A binder for this site on a FeoA family protein from Thermodesulfobacteriaceae has to satisfy several kinds of chemistry at once. An exposed strand edge offers backbone hydrogen bonds, a greasy patch between that strand and a helix needs covering, and charged side chains line the rim. The problem is to bury the patch without stranding those charges away from water or a partner.

The target sequence is: MPKLSKVNLGKRVKVVSVEGPPSVKQRLKEMGITPGVELQIVRIAPLADPVDVEVRGYHLSIRKKEAELIEVEVIG

The binder is a nanobody, which starts as: DVQLVESGGGLVQPGGSLRLSCAASGFTSSIKLMSWFRQAPGKEREFIGAIELFIDMTVYADSEKGRFTISRDNSKNTLYLQMNSLRPEDTAVYYCAAGRGGHYRHPSSYDYWGQGTLVTVSS

Co-folded model of the target and the binder:
């Protein structure tokens, strides 16, 4: 299962799990990053930081450090 | 005593750019979110975007994708909204808000609000 930080531009993924310290996991959860959520990778900045995704009509910009904690399944 | 003071509003021509600032003070550790909203005359307050303060994760409303960017000063006491390619329909009072978490798109999730800064886009 790849991490979000390793997924190529344009792919659609489903969040499988979120790793890391409980405080980081809670904050990602509050921002909508939870198991089962589908994301579309729409932009990858230089050095893969940040990674921009779309989810249900919103655009999220996720730092590489957090993207390395998000385990995903590529679904399209 | 949490205080938010917006600045940088003004008159700008269509196609122009403007950077708004929100000077923040008095935050406690319970403050987890900062955001920008705007309110045009006769309309409800509209969510623009937010930043989660610990992980610097930002979220934007789709209507603002690509034109507006939220960032923070390295001092971490100032939130910015960079607005590019401005249009007359962007005319509004722009508000900075801060809250303890929850539904980041809803004004009810924010306990502290600035008094707003007016942006007018007109030729």

Residues are numbered sequentially along each chain, not by an antibody scheme. Each variant is compared with the baseline, the best design up to that point. All structures and effects described here are predictions from models, with no experimental test behind them.

Q: The binder's L33, in CDR1, rests against target M31, while M57, in CDR2, nestles among target M31, I33, L60 and I62. What happens with L33H and M57V together?

A: The pair is predicted to be severely damaging, and no reliable bound arrangement emerges. Valine may be too short to reach across the patch, and histidine may be too polar beside it, but their effects cannot be separated here.

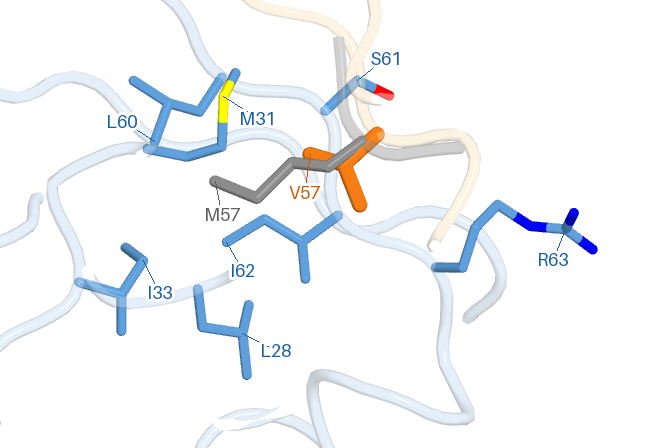
M57V overlaid on the baseline pose near target M31, I33, L60 and I62, with the old side chain gray, the new one orange and target residues blue. Each close-up shows one of several predicted models, with close polar atoms joined by dashes; only those that persist from model to model count as bonds in the text.

Q: G102, in the binder's CDR3, only grazes target E30. How does G102T fare?

A: Predicted binding falls sharply, and the nanobody cannot be placed with confidence. Threonine's branched side chain may crowd the target helix, or it may disfavor a loop shape that glycine adopts easily.

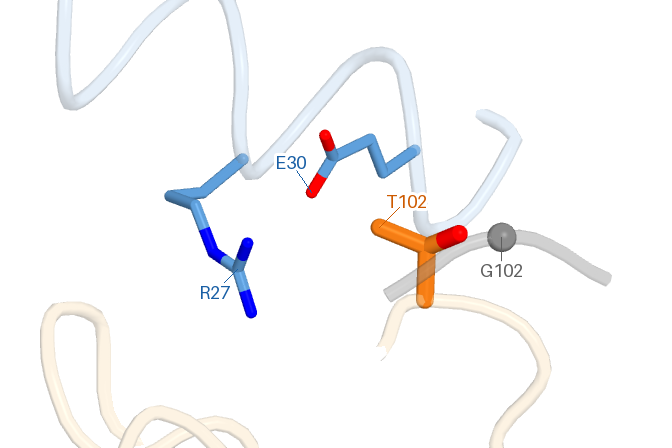
G102T beside target R27 and E30.

Q: The binder's V59, in CDR2, touches target M31, Y58 and L60. What does V59Y do?

A: The modelled interface deteriorates badly, leaving no trustworthy pose. A likely explanation is that a space suited to a compact valine cannot hold an aromatic ring.

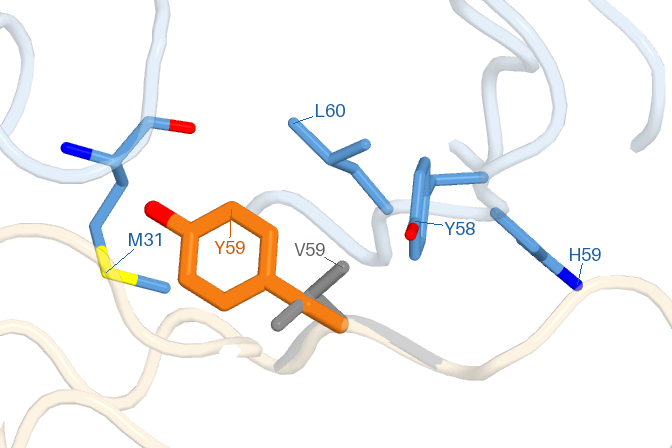
V59Y overlaid on the baseline pose, with target M31, Y58 and L60.

Q: What if M57W puts tryptophan where the binder's methionine meets target M31, I33, L60 and I62?

A: This is predicted to diminish binding greatly, and the complex is too uncertain to read contacts from. Both residues are hydrophobic, so shape is the probable issue: methionine can bend between its neighbors, whereas tryptophan is broad and rigid.

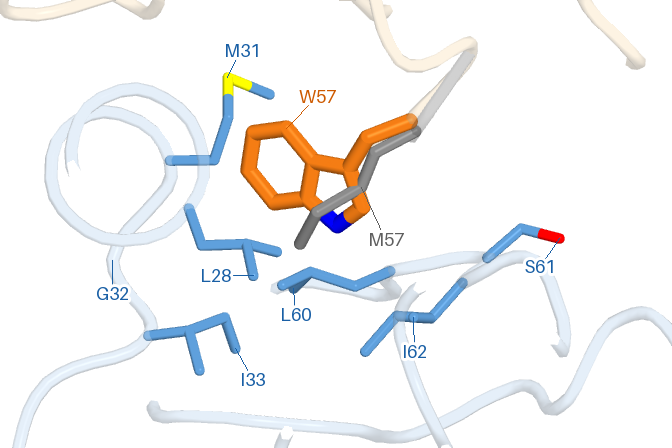
M57W on the baseline pose, among target M31, I33, L60 and I62.

Q: Next to M57 and its hydrophobic contacts, the binder's T58 makes a backbone hydrogen bond with the backbone of target S61. What comes of combining M57S and T58N?

A: The combination is predicted to be very damaging, with no dependable binding mode. Serine would probably leave the greasy patch uncovered. Asparagine has the same backbone groups as threonine but is less inclined to form a strand, so either substitution could contribute.

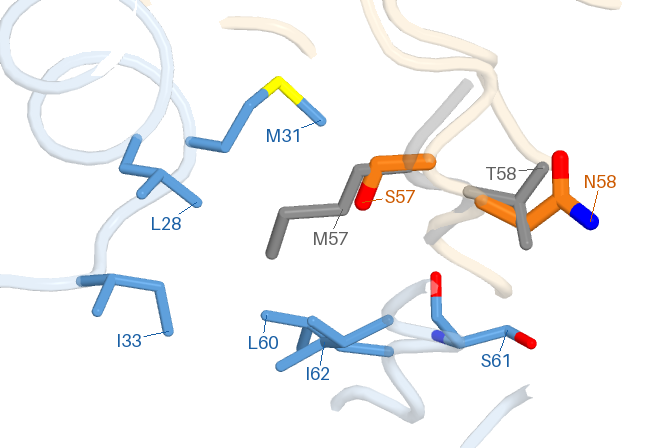
M57S and T58N on the baseline pose, facing target M31, L60, S61 and I62.

Q: The binder's E52, in CDR2, lies against target R27 and M31 and forms a salt bridge with that arginine. What is the effect of shortening it with E52D?

A: The modelled interface improves, and E52D joins the baseline. Aspartate keeps both contacts and the salt bridge, while the backbone of binder G102 gains a hydrogen bond to target E30. The shorter acid may let CDR3 settle against the helix, and it has less flexibility to give up on binding.

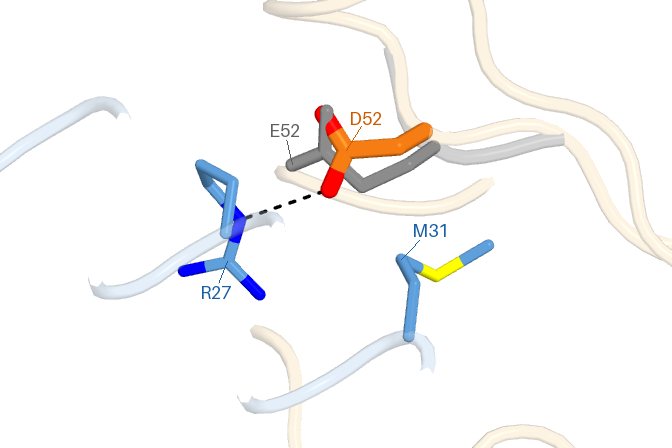
E52D with target R27 and M31.

Q: Binder L33 leans on target M31, and G101, in CDR3, just brushes target R27 and E30. How do L33V and G101I perform together?

A: They are predicted to diminish binding. Isoleucine does press against R27 and E30, but V33 has no stable contact. The binder also loses the G102 hydrogen bond, and its K32 stops packing against target R27 while their positive charges sit close together. The added contact apparently fails to repay these costs, though neither substitution can be blamed alone.

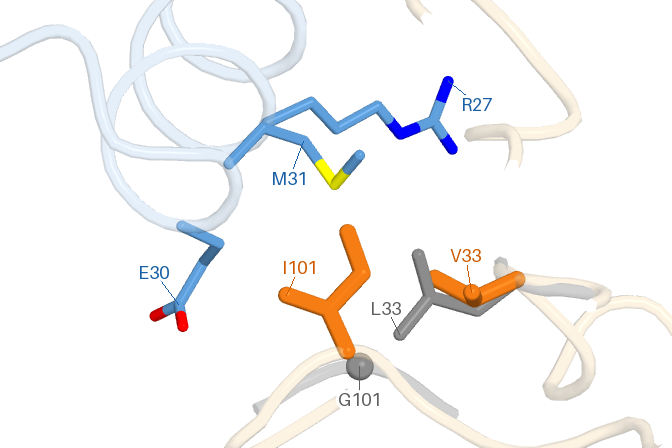
G101I and L33V near target R27, E30 and M31.

Q: In the baseline's CDR2, F54 covers target S23, V24 and R27, and D56 forms a salt bridge with target R63. What do F54N and D56W bring?

A: The model predicts a large loss of binding and finds no convincing pose. One substitution replaces a hydrophobic cover with a small polar group, and the other removes the charge that pairs with the arginine. Either could be costly.

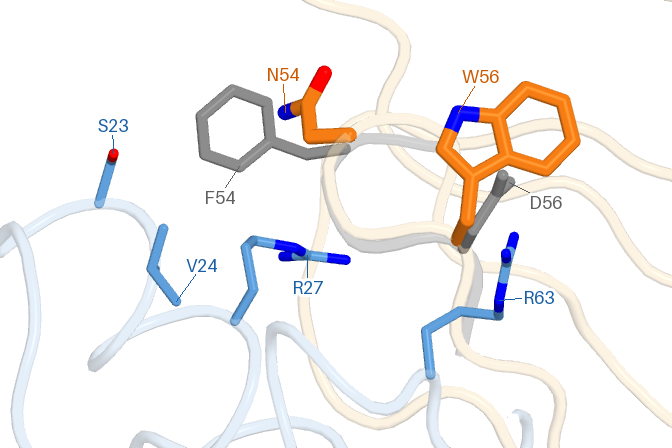
D56W and F54N with target S23, V24, R27 and R63.

Q: With D52 in place, binder V59 still contacts target M31, Y58 and L60. How does V59Y behave in this setting?

A: It is again predicted to be highly damaging, with no well-defined complex. Shortening the acid at position 52 seems to make no room for the ring.

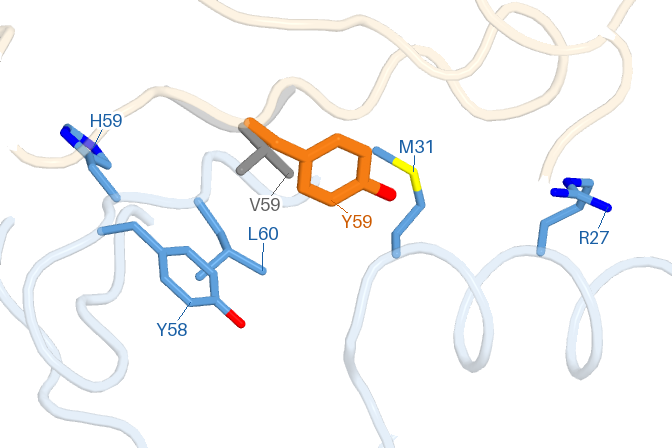
V59Y superimposed on the baseline pose, beside target M31, Y58, H59 and L60.

Q: The binder's Y104, in CDR3, sits against target M31, next in sequence to the acidic E30. What does Y104R do there?

A: The modelled interface deteriorates so far that no pose can be trusted. Arginine could in principle pair with E30, but M31 probably needs the largely nonpolar cover that a tyrosine ring provides.

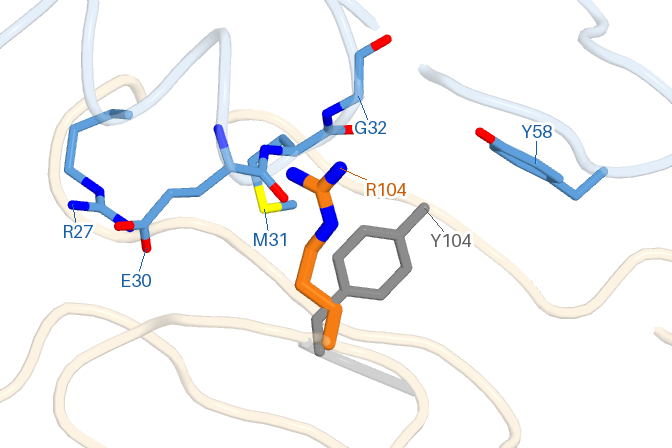
Y104R on the baseline pose, near target E30, M31 and Y58.

Q: Binder F54 lies over S23, V24 and R27 on the target helix. What about F54L by itself?

A: The substitution is predicted to boost binding and is carried forward. Leucine touches the same residues, so the contacts alone do not explain the gain. A smaller side chain that remains hydrophobic may fit the helix surface more comfortably than a flat ring.

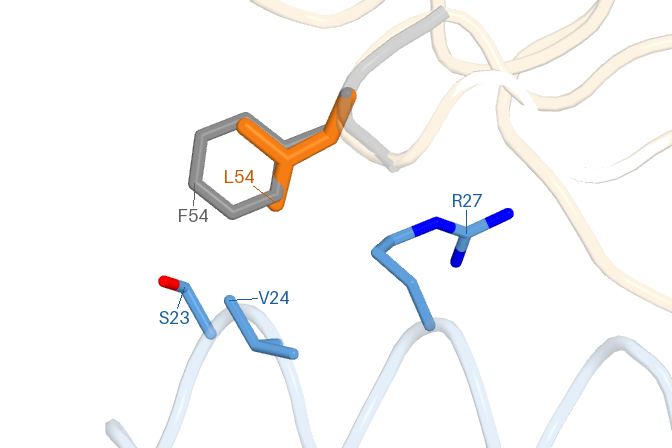
F54L against target S23, V24 and R27.

Q: Binder D52 touches target M31 and pairs with R27, while the G102 backbone bonds to target E30. What follows from D52E with G102M?

A: Binding is predicted to diminish steeply. Glutamate keeps the contacts and salt bridge, and M102 now rests on E30 in place of the hydrogen bond. Binder L33 loses touch with M31, and binder K32 has its charge near R27. The effects are mixed together here, but they agree with the earlier single substitutions, which favor aspartate at 52 and glycine at 102.

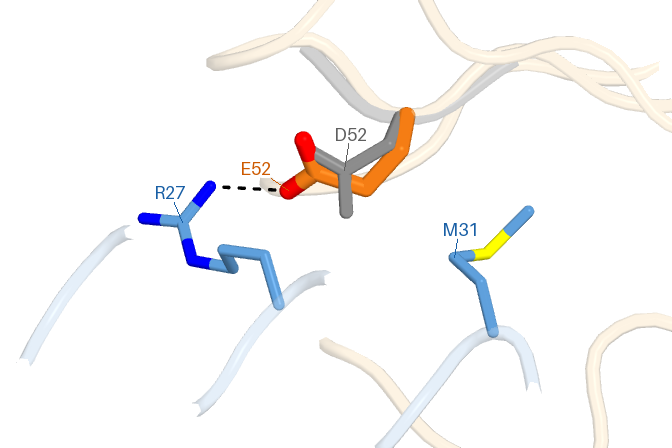
D52E beside target R27 and M31.

Q: In the binder's CDR3, R105 lies against target Y58, and H106 has no lasting contact with the target. How does the pair R105L and H106Y fare?

A: The pair is predicted to be advantageous, and both enter the baseline. L105 keeps the contact with Y58, while Y106 has no steady partner on the target. Elsewhere, binder D56 regains a salt bridge with target R63, although M57 loses target I33, and V59 loses target M31 and Y58. Leucine may suit the aromatic ring without the cost of burying a charge, or tyrosine may support the loop's shape; the credit cannot be assigned.

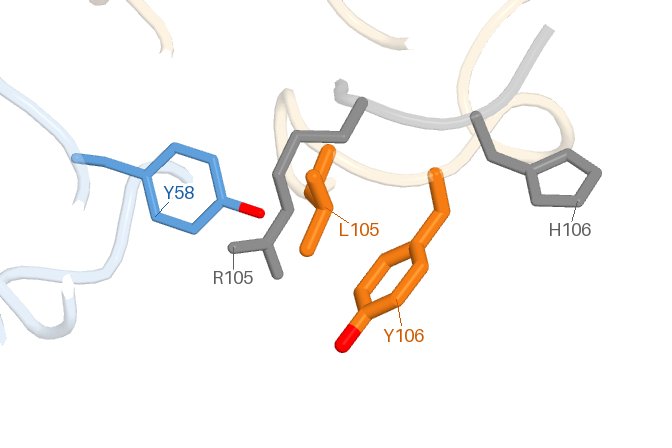
R105L and H106Y with target Y58.

Q: Binder M57 now contacts target M31, L60 and I62. What does M57F change?

A: The modelled interface deteriorates markedly. Yet phenylalanine keeps those partners and also reaches target L28, I33 and E66. Touching more residues need not mean fitting better: the stiff ring may wedge into the patch or crowd the charged E66.

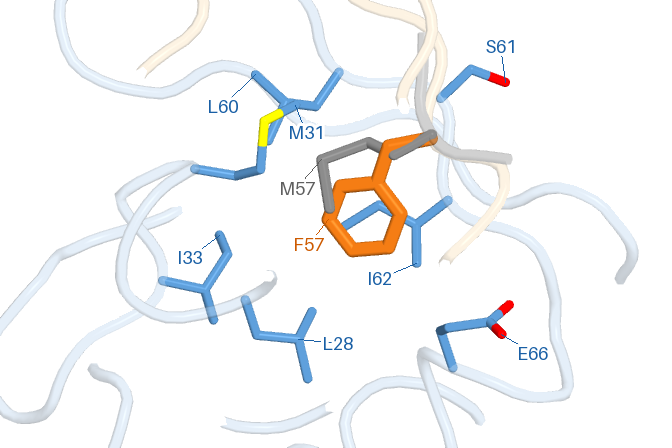
M57F among target L28, M31, I33, L60, I62 and E66.

Q: Binder D52 both packs against target R27 and M31 and pairs with the arginine's charge. What happens with the similarly shaped but neutral side chain of D52L?

A: Severe damage is predicted, and the binder has no reliable placement. Since both aspartate and glutamate support a bound pose with a salt bridge, the negative charge is probably what leucine lacks.

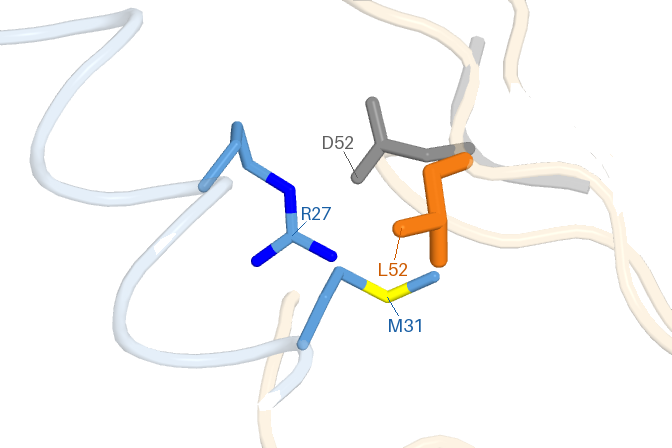
D52L overlaid on the baseline pose, with target R27 and M31.

Q: In the current baseline, binder V59 packs only against target L60. How does V59Y do now?

A: Once more it is predicted to diminish binding drastically, without a credible pose. Fewer contacts need not mean free space. The flanking binder residues T58 and Y60 bond to the target's strand backbone, and a ring between them might pry that pairing apart.

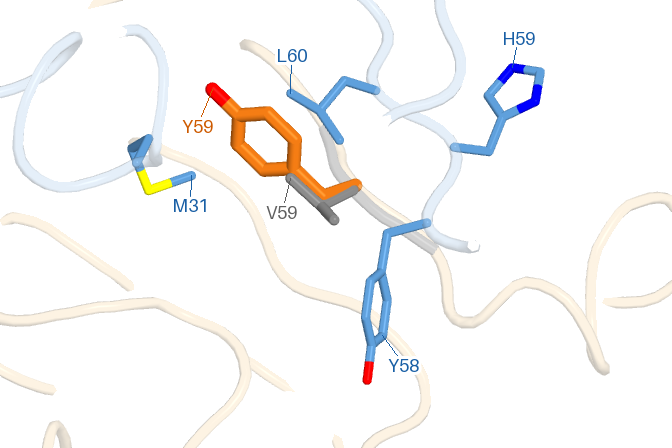
V59Y placed on the baseline pose, next to target M31, Y58, H59 and L60.

Q: The binder's H103, in CDR3, makes only glancing contact with target E30, M31 and G32. What is the result of H103N?

A: The modelled interface deteriorates. Asparagine holds no steady contact, and the neighboring Y104 loses its packing on target Y58, even as binder M57 recovers target I33 and V59 recovers Y58. Histidine may matter mainly by helping to position the loop.

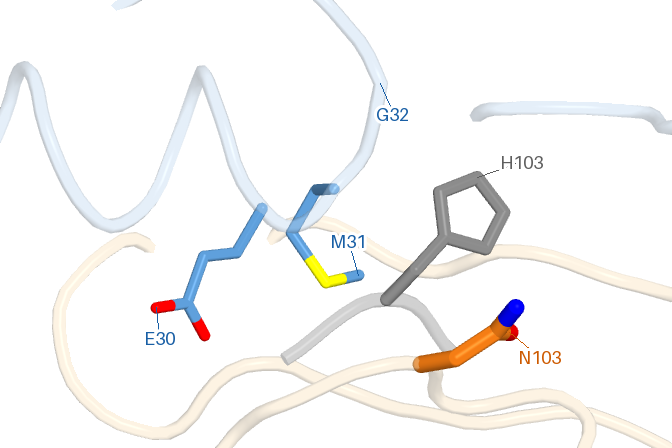
H103N near target E30, M31 and G32.

Q: What if V59W replaces the binder's valine, which touches target L60, with tryptophan?

A: This is predicted to be deeply damaging, and no clear bound structure results. Tryptophan lacks tyrosine's hydroxyl but shares its outcome, which points to bulk as the likely problem at this position.

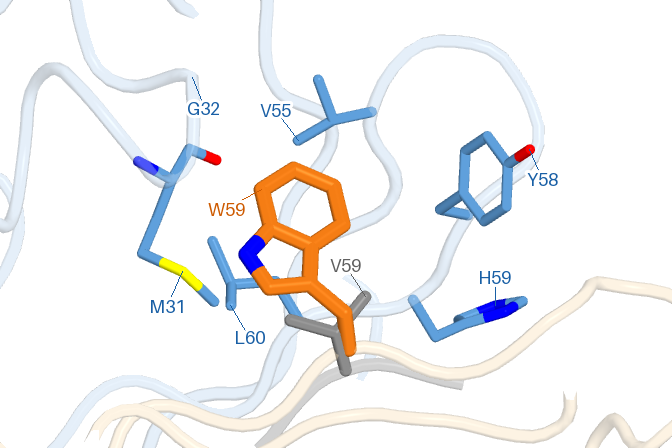
V59W on the baseline pose, with target M31, Y58, H59 and L60.

The best design overall carries E52D, F54L, R105L and H106Y. It ranks far above the starting design, and its interface is predicted with confidence.

Its sequence is: DVQLVESGGGLVQPGGSLRLSCAASGFTSSIKLMSWFRQAPGKEREFIGAIDLLIDMTVYADSEKGRFTISRDNSKNTLYLQMNSLRPEDTAVYYCAAGRGGHYLYPSSYDYWGQGTLVTVSS

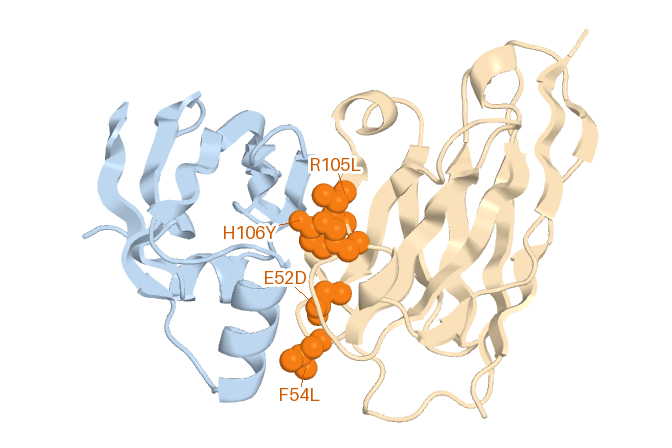
The final complex, with the target pale blue, the binder pale orange and side chains that differ from the start as orange spheres.

The predictions favor a binder that pairs with the target's strand edge and covers the adjoining patch with side chains of the proper size. Binder T58, Y60 and D62 supply backbone hydrogen bonds to target S61, H59 and G57. Beside them, a flexible methionine at 57 and a compact valine at 59 are preferred for the hydrophobic surface around target L60.

Along the helix, the models favor a short acid at binder position 52 for target R27, leucine over phenylalanine at 54, and glycine at 102, whose backbone bonds to target E30. Binder L33 and Y104 cover target M31, with H103 apparently supporting CDR3, and binder D56 pairs with target R63. Leucine at 105, against target Y58, is favored in the company of tyrosine at 106.

The predictions argue against aromatic rings at binder positions 57 and 59, loss of the acid at 52, arginine at 104 and added bulk at 102. On this target, a side chain that fits without disturbing the backbone bonds is expected to do more than one that simply touches more surface.